# An antibody at the copper-binding loop of CopZ

A histidine lay between the paired cysteines of the metal-binding motif in the target, the copper chaperone CopZ from Desulfuribacillus. An antibody Fv was modelled against this site and mutated in rounds. All structures and binding outcomes here came from computation, not experiment.

Target sequence: MDTNTIKVEGMSCGHCKMSIESALTSLEGVNSAVVNLSNKTVEITFNKNVVNLDKIKEVVEDQGFDVYL

Starting antibody: VH: EVQLLESGGGVVQPGGSLRLSCAASGFTFKFSEMNWVRQAPGRGLEWVSAIYNGGRYIYYADSVKGRFTISRDNSKNTLYLQMNSLRAEDTAVYYCAKFGVTMLEDGTYVYEDYWGQGTLVTVSS VL: DIVMTQSPLSLPVTPGEPASISCRSSQSLVDNNGDTFLDWYLQKPGQSPQLLIYLVSNRASGVPDRFSGSGSGTDFTLKISRVEAEDVGVYYCMQDLQMPLTFGQGTRLEIK

Backbone model:
């Protein structure tokens, strides 16, 4: 399991946080996703043999937010 | 100083249309989810619609779905609400609002809400 | 939809005395990571709403310490330790856990 923190802009409220966390934890290979609204970050724990950061970025951007790796 | 300034309100007959605008300044608009909230005279607050910073994700209250269209122009720091098929129950002051954590122009983050002064929409025959 | 219910809806208060406003949600406002998305607003006469308390208990910038928020899960309370004349207006709770965002009906605080 790898843990990475990514910078995500546009997350301002609880519903954004819930949407992102739910979308990420629905991905096969993602164990957890924790949004920090104050820092505009998402900390993801995932199995790198199943999912990669490019897919994680794609999922978050599909929710309408900007990811900076 | 953060500012949200609504415009475009007025008097319209049932079935008519109006387009509201909200000019934003003092924060990083393109990184902000934006909302419309309305308040009928003498009544409480009702959330109407939200649009995420990329413009892809859009949400409506059931009472306005199919009649109202929210949009944004990040190059002009402007939020819009196109209101069609207006009904008497749409009569309200319409507020432009930013909730939650906001990136100010100096790059700092604050947990503050911002509301405009509101623009009055009156739907009457 | 999460229904937000406030009580009382009208709250006459003698200046200098405490006030308490209750807000209940139809379902938990706690997210998957333990954060609770309940905010309080004050709308003074003739003004736009302004944030008082965010995330249950945090005072917004410039809000006096006589305002406090508490609660958990579905039951929340806003307290004013000593009401002043400038506190008159309508108080709203709002949930920001999920769409649609929803407000309580409002509590009108008046000086009697």
């Amino acid at each position: 399991m790898d843990t990475n923190t990514i910078k995500v802009e546009g997350m301002s409220c609880g519903h954004c946080k819930m949407s992102i966390e739910s979308a990420l934890t629905s991905l096969e290979g993602v164990n957890s996703a924790v949004v920090n609204l104050s820092n505009k970050t998402v900390e993801i724990t995932f199995n790198k043999n199943v999912v990669n950061l490019d897919k994680i970025k794609e999922v978050v951007e599909d929710q309408g937010f900007d990811v900076y790796l | 100083e953060v500012q949200l300034l609504e415009s475009g309100g007025g008097v319209v007959q049932p079935g008519g249309s109006l387009r509201l605008s909200c000019a934003a300044s003092g924060f990083t608009f393109k990184f902000s989810e934006m909302n419309w909230v309305r308040q009928a005279p003498g009544r409480g607050l009702e959330w109407v619609s939200a649009i995420y910073n990329g413009g892809r994700y859009i949400y409506y209250a059931d009472s306005v779905k199919g009649r109202f269209t929210i949009s944004r122009d990040n190059s002009k720091n402007t939020l819009y609400l196109q209101m069609n098929s207006l009904r008497a129950e749409d009569t309200a002051v319409y507020y432009c609002a930013k909730f939650g954590v906001t990136m100010l122009e100096d790059g700092t983050y604050v947990y503050e809400d911002y509301w405009g002064q509101g623009t009055l929409v009156t739907v009457s025959s | 939809d999460i229904v937000m219910t406030q009580s009382p809806l009208s709250l006459p208060v003698t200046p200098g005395e405490p006030a308490s406003i209750s807000c209940r949600s139809s379902q938990s406002l706690v997210d998957n990571n333990g954060d609770t998305f309940l905010d309080w607003y004050l709308q003074k006469p003739g003004q736009s709403p302004q944030l008082l308390i965010y995330l249950v208990s945090n005072r917004a910038s410039g809000v006096p310490d006589r305002f406090s928020g508490s609660g958990s899960g579905t039951d929340f309370t806003l307290k004013i330790s000593r009401v002043e004349a400038e506190d008159v207006g309508v108080y709203y709770c709002m949930q920001d856990l999920q769409m649609p965002l929803t407000f309580g009906q409002g509590t009108r605080l008046e000086i009697k």

Numbering ran sequentially along each chain, with antibody residues marked heavy or light. Both chains initially touched target H15. Each round mutated the parent, the best design so far, and its mutations were discarded unless described as kept.

## Around the histidine

Round 1 combined heavy E33→I/Y52→F/T102→V with light N32→S. Heavy E33 and Y52 had flanked target H15, hydrogen-bonding to S12 and H15 respectively. Heavy T102 had no stable contact, and light N32 grazed target E21. Predicted affinity fell. The variant could not be placed reliably, but removing two hydrogen-bonding groups was a plausible cause.

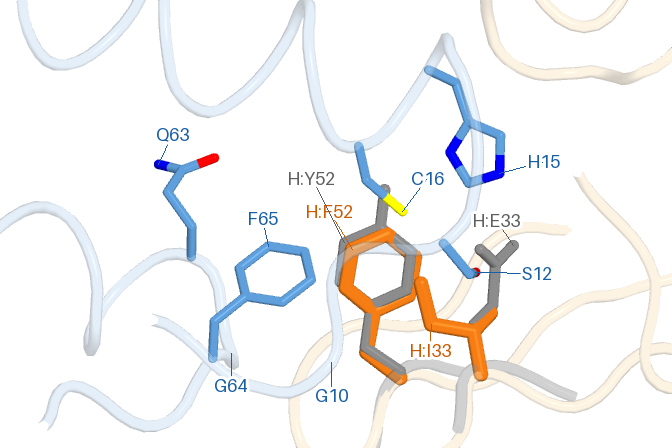
Heavy Y52→F/E33→I is overlaid on the parent's pose near target S12 and H15, with old side chains gray, new ones orange and target residues blue. In every panel, a dashed line is a polar contact in that particular model; the text counts only contacts that most of the models share.

Round 2 made heavy F31→P/Y57→E and light D96→Y/L97→K. The heavy residues had touched target E9 and Q63, while light D96 held target C13 to H15 and light L97 met M18. The variant underperformed in silico. Its pose was uncertain, and the four effects could not be separated.

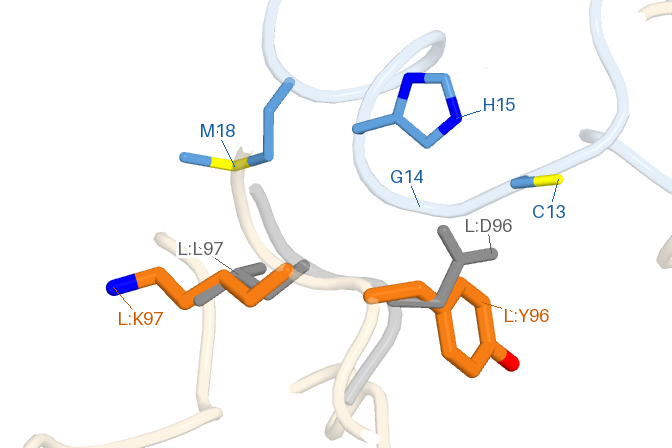
Light D96→Y/L97→K is overlaid on the parent's pose beside target H15 and M18.

## The charged flanks

Round 3 tried heavy R56→L/Y109→F. The arginine had formed a salt bridge with target D62, and the tyrosine had hydrogen-bonded to target E9 and rested on K40. Predicted affinity decreased. No dependable structure emerged, though neither replacement had the chemistry to preserve those polar bonds.

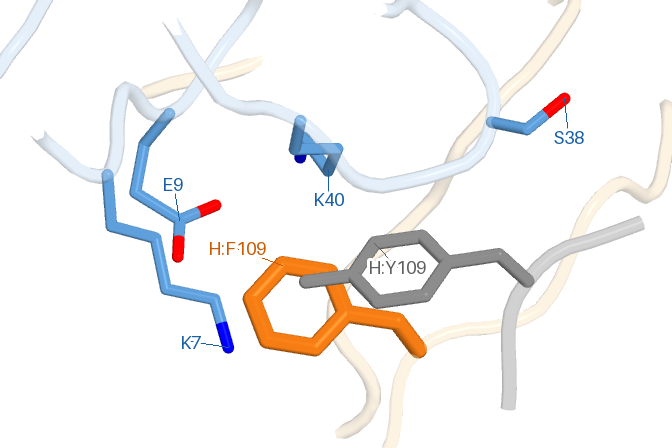
Heavy Y109→F is shown near target E9 and K40.

Round 4 paired heavy R56→L, at the same salt bridge, with light D96→N, whose aspartate had hydrogen-bonded to the backbone of target G14 and H15. The variant was inferior by the score. Its placement was unresolved, and either lost charge could have mattered.

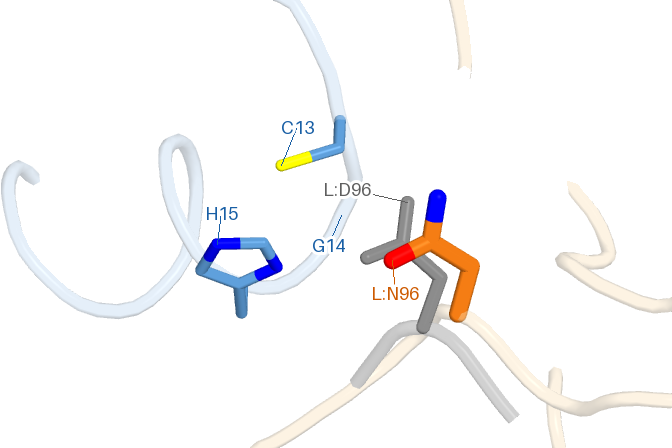
Light D96→N is shown beside target C13, G14 and H15.

Round 5 introduced heavy R56→Y/M103→W, replacing the partner of target D62 and a methionine that brushed target E9. Binding became less likely, by the model. Without a trustworthy pose, lost charge and added bulk both remained possible reasons.

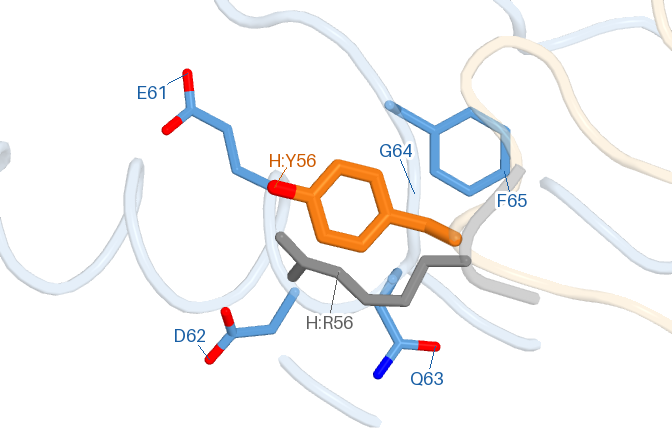
Heavy R56→Y is overlaid on the parent's pose near target D62.

Round 6 made heavy F31→H and light L97→V, where the old residues lay against target E9 and M18 respectively. Predicted affinity was essentially unchanged, and the parent stayed. Both replacements preserved those contacts, suggesting some tolerance, although heavy Y109 lost its hydrogen bond to target E9.

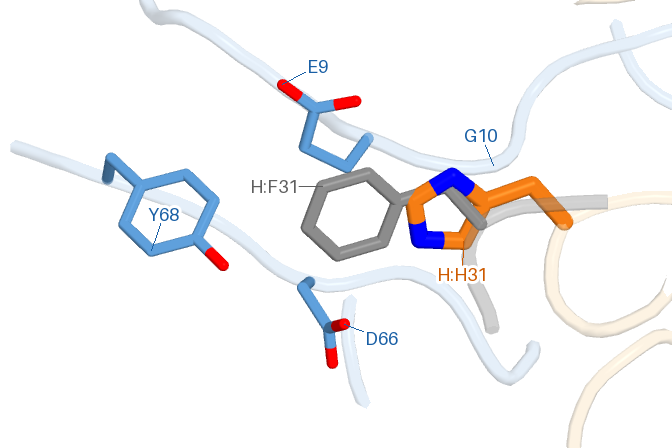
Heavy F31→H is shown near target E9 and Y68.

## Where the heavy loops met the target backbone

Round 7 tested heavy Y52→P/Y57→Q. The first tyrosine had contacted target H15, C16 and F65, and the second had hydrogen-bonded to target Q63. Predicted affinity rose, and both mutations were kept. Heavy P52 now rested on target G64 and heavy Q57 on Q63, while light N33 left target V34. New hydrogen bonds joined the backbones of heavy G54 and F99 to target G64 and S12 respectively. Shedding two large rings may have let the heavy loops settle closer.

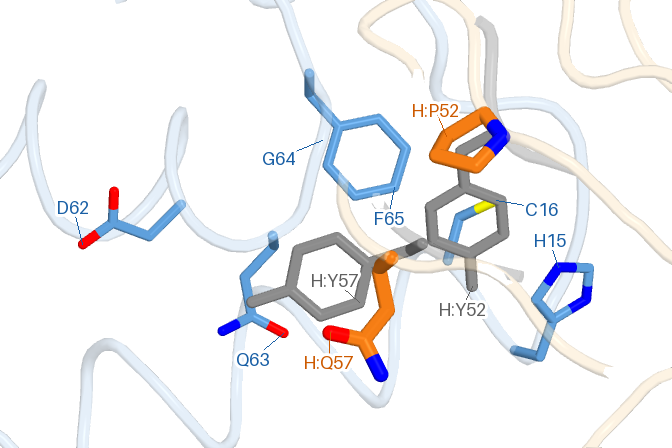
Heavy Y52→P/Y57→Q is shown with target H15, Q63 and G64.

Round 8 combined heavy F99→L/G100→A/Y109→R with light F37→M. Heavy F99 had bonded to target S12, heavy G100 had skimmed S12 and C13, and heavy Y109 had engaged K7, E9 and K40. Light F37 had covered target G14 and L37. Predicted affinity fell sharply. No pose was convincing, but losing aromatic packing may have contributed.

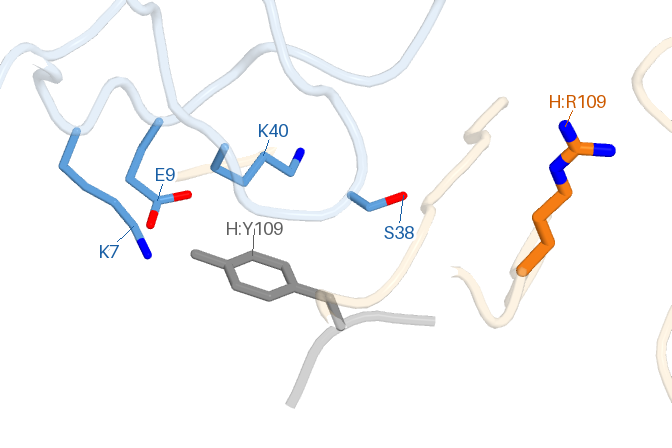
Heavy Y109→R is overlaid on the parent's pose near target K7, E9 and K40.

Round 9 made heavy E33→D/G100→S, changing a hydrogen-bond partner of target H15 and the glycine beside target S12. The variant was far inferior by the score. Its geometry was uncertain: aspartate may have been too short to reach, or serine too large to fit.

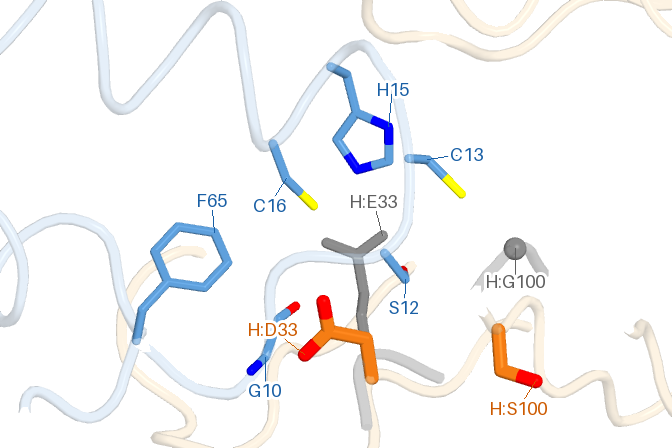
Heavy E33→D/G100→S is overlaid on the parent's pose beside target S12 and H15.

## The rim of the site

Round 10 joined heavy Q57→N/T102→E to light D31→G/M99→Q. Heavy Q57 had touched target Q63, and heavy T102 had no lasting partner. Light D31 had formed a salt bridge with target K17, and light M99 had leaned on H15. Predicted affinity increased greatly, and all four mutations were kept.

Heavy N57 added a hydrogen bond to target Q63, light Q99 stayed against H15, light G31 grazed M18, and heavy E102 remained unengaged. Elsewhere, heavy Y109 gained target S38 and N39, and light N32 gained M18. Heavy R56 lost its bridge to target D62, and light D96 its backbone-to-backbone bond with G14. These scattered changes suggested a resettled interface, for which no single mutation could be credited.

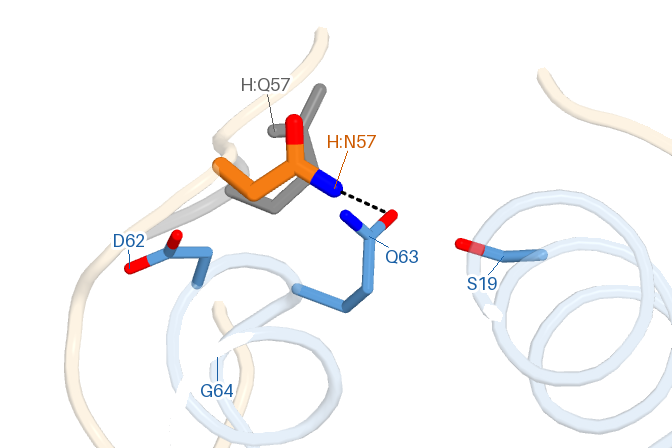
Heavy Q57→N is shown beside target Q63.

Round 11 tried heavy N57→Y/Y109→T. The asparagine had bonded to target Q63, while the tyrosine had bonded to target K7 and lain along S38, N39 and K40. By the model, binding became much less likely. The new contacts could not be established, though threonine seemed too small to cover that stretch.

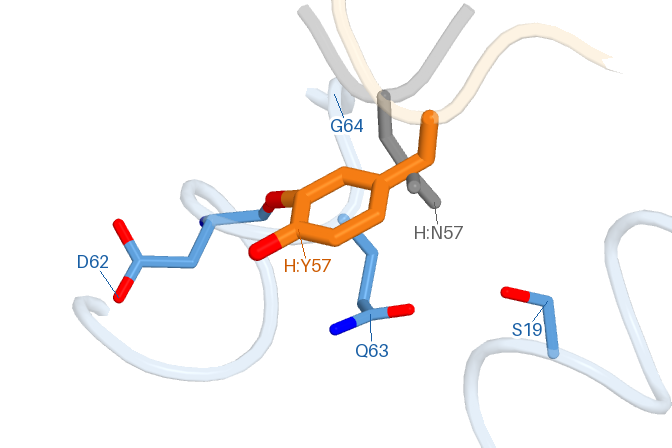
Heavy N57→Y is shown near target S19 and Q63.

Round 12 made heavy E33→Q/N57→R/Y109→N and light F37→Y. The heavy residues had hydrogen-bonded to target H15, Q63 and K7 respectively, and light F37 had pressed against target G14, K17 and L37. The variant underperformed badly in silico. With no credible pose and so many contacts altered together, the cause stayed open.

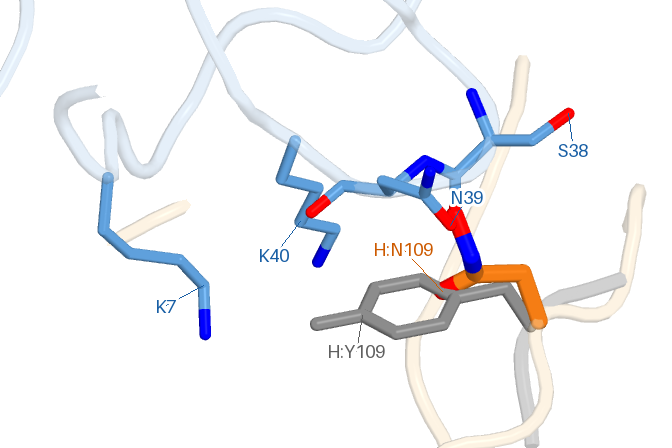
Heavy Y109→N is shown with target K7, S38, N39 and K40.

Round 13 paired heavy Y109→F with light F37→Y, removing a hydroxyl from the ring bonded to target K7 and adding one to the ring against target G14. Predicted affinity fell steeply. The complex was poorly defined, but a lost hydrogen bond or a polar group forced into a packed surface could have explained the drop.

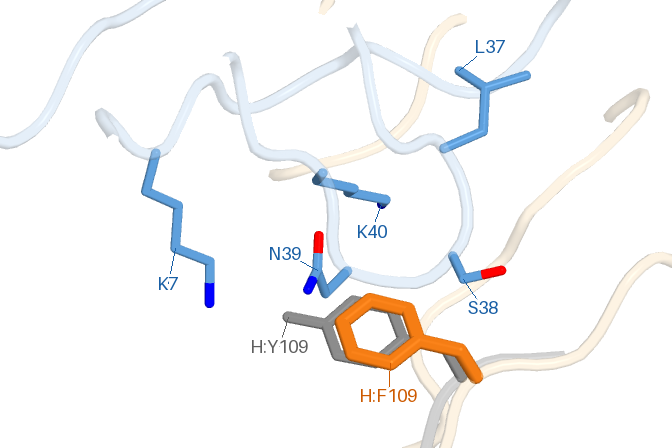
Heavy Y109→F is shown near target K7 and K40.

## The cysteine loop and the neighbouring helices

Round 14 introduced heavy Y111→W and light L97→I. The tyrosine had only just reached target C13, and the leucine had rested on target M18. The variant outperformed its parent in silico, and both mutations were kept. Heavy W111 packed against target C13, while light I97 retained M18. The larger ring plausibly filled a gap, although neither mutation was tested alone.

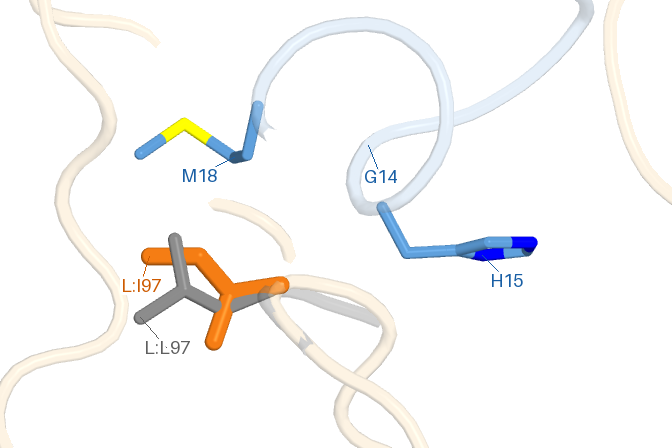
Light L97→I is shown beside target H15 and M18.

Round 15 made heavy R56→G and light Q98→N. By now the arginine bonded to the backbone of target E61 and formed a salt bridge with D66, while the glutamine brushed target H15. Predicted affinity decreased. Heavy G56 scarcely reached target Q63 and G64, and light N98 remained marginal, so the arginine's lost bonds were the likelier cause.

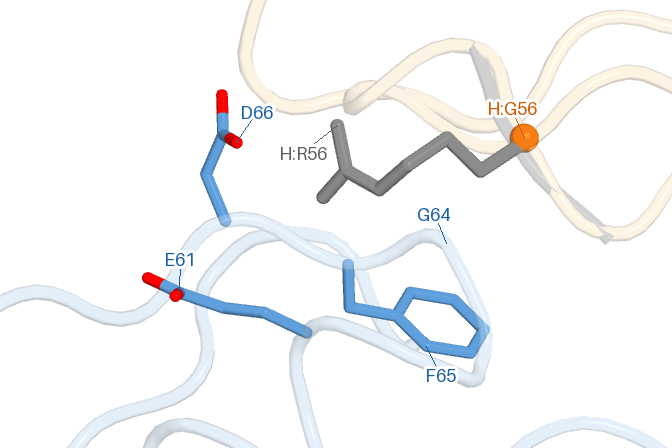
Heavy R56→G is shown near target E61 and D66.

Round 16 tested heavy R56→H, at that same contact, with light D96→S, whose aspartate had touched target C13 and hydrogen-bonded to H15. The variant was inferior by the score. Heavy H56 held target E61 and met D62 and G64, but lacked the salt bridge. Light S96 retained only the backbone bond to target H15, against which heavy E33 and light L101 no longer packed. Both patches had probably weakened.

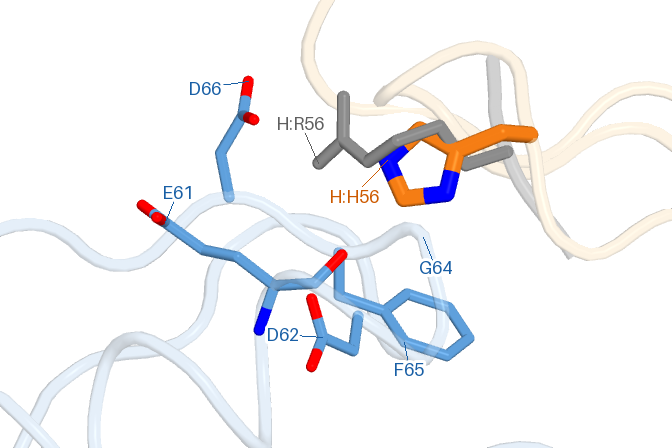
Heavy R56→H is shown with target E61, D62 and D66.

Round 17 combined heavy G54→D with light G31→I. The heavy glycine had shared a backbone hydrogen bond with target G64, and the light one had skimmed target M18. Predicted affinity fell a long way. Heavy D54 touched target G64 without that bond. Light I31 met target K17 and M18, but light N32 lost M18 and E21, and light N33 lost K17. The added side chains apparently displaced existing hydrogen bonds.

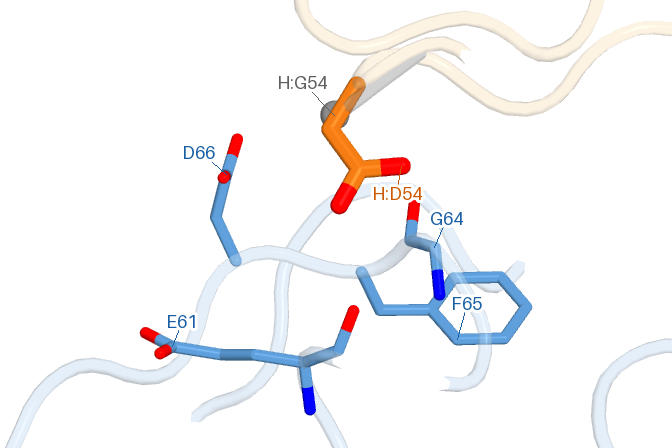
Heavy G54→D is shown near target G64 and D66.

Round 18 made heavy G100→T and light D96→Y, replacing the glycine next to target S12 and C13 and the aspartate holding target H15. Binding was far less likely, by the model. No reliable pose was found, though crowding around the cysteine loop was a reasonable guess.

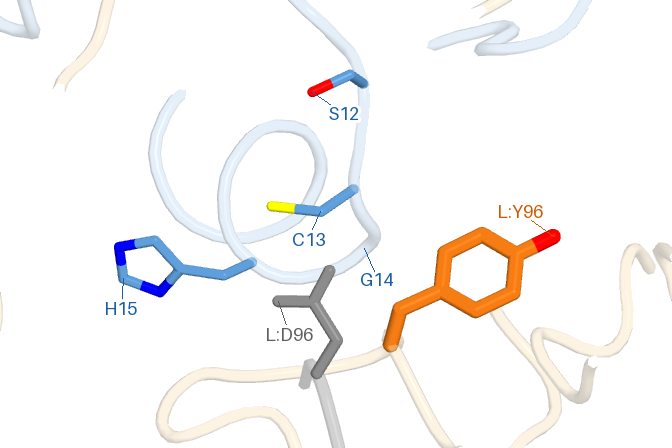
Light D96→Y is shown beside target C13, G14 and H15.

## The whole interface

The best design came from round 14. It carried heavy Y52→P/Y57→N/T102→E/Y111→W and light D31→G/L97→I/M99→Q, with a confidently modelled interface and predicted affinity far above that of the start.

Final antibody: VH: EVQLLESGGGVVQPGGSLRLSCAASGFTFKFSEMNWVRQAPGRGLEWVSAIPNGGRNIYYADSVKGRFTISRDNSKNTLYLQMNSLRAEDTAVYYCAKFGVEMLEDGTYVWEDYWGQGTLVTVSS VL: DIVMTQSPLSLPVTPGEPASISCRSSQSLVGNNGDTFLDWYLQKPGQSPQLLIYLVSNRASGVPDRFSGSGSGTDFTLKISRVEAEDVGVYYCMQDIQQPLTFGQGTRLEIK

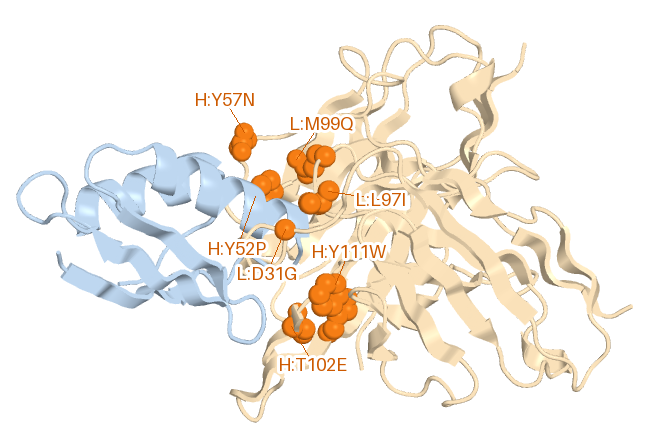
The final complex is shown with the target pale blue, the antibody pale orange and side chains that differ from the start as orange spheres.

The predictions favored a polar enclosure for target H15, with hydrogen bonds from heavy E33, light D96 and light Q99, backed by nonpolar light L101. Around it they favored hydrophobic packing: heavy W111 on target C13, light F37 on G14 and L37, and an aliphatic residue at light 97 on M18. At the edges, the preferred partners were heavy Y109 for target K7 and S38 to K40, heavy N57 for Q63, and positively charged heavy R56 for D66.

They also favored compact residues at heavy 52, 54 and 100 and light 31, probably to let the loops approach and hydrogen-bond, as heavy G54 did with target G64, and heavy F99 and V101 with S12. The changes to avoid were enlarging those glycines, neutralizing heavy R56 or light D96, and replacing heavy E33, heavy Y109 or light F37, even conservatively. Because every round changed several residues, each preference remained an inference from combined mutations.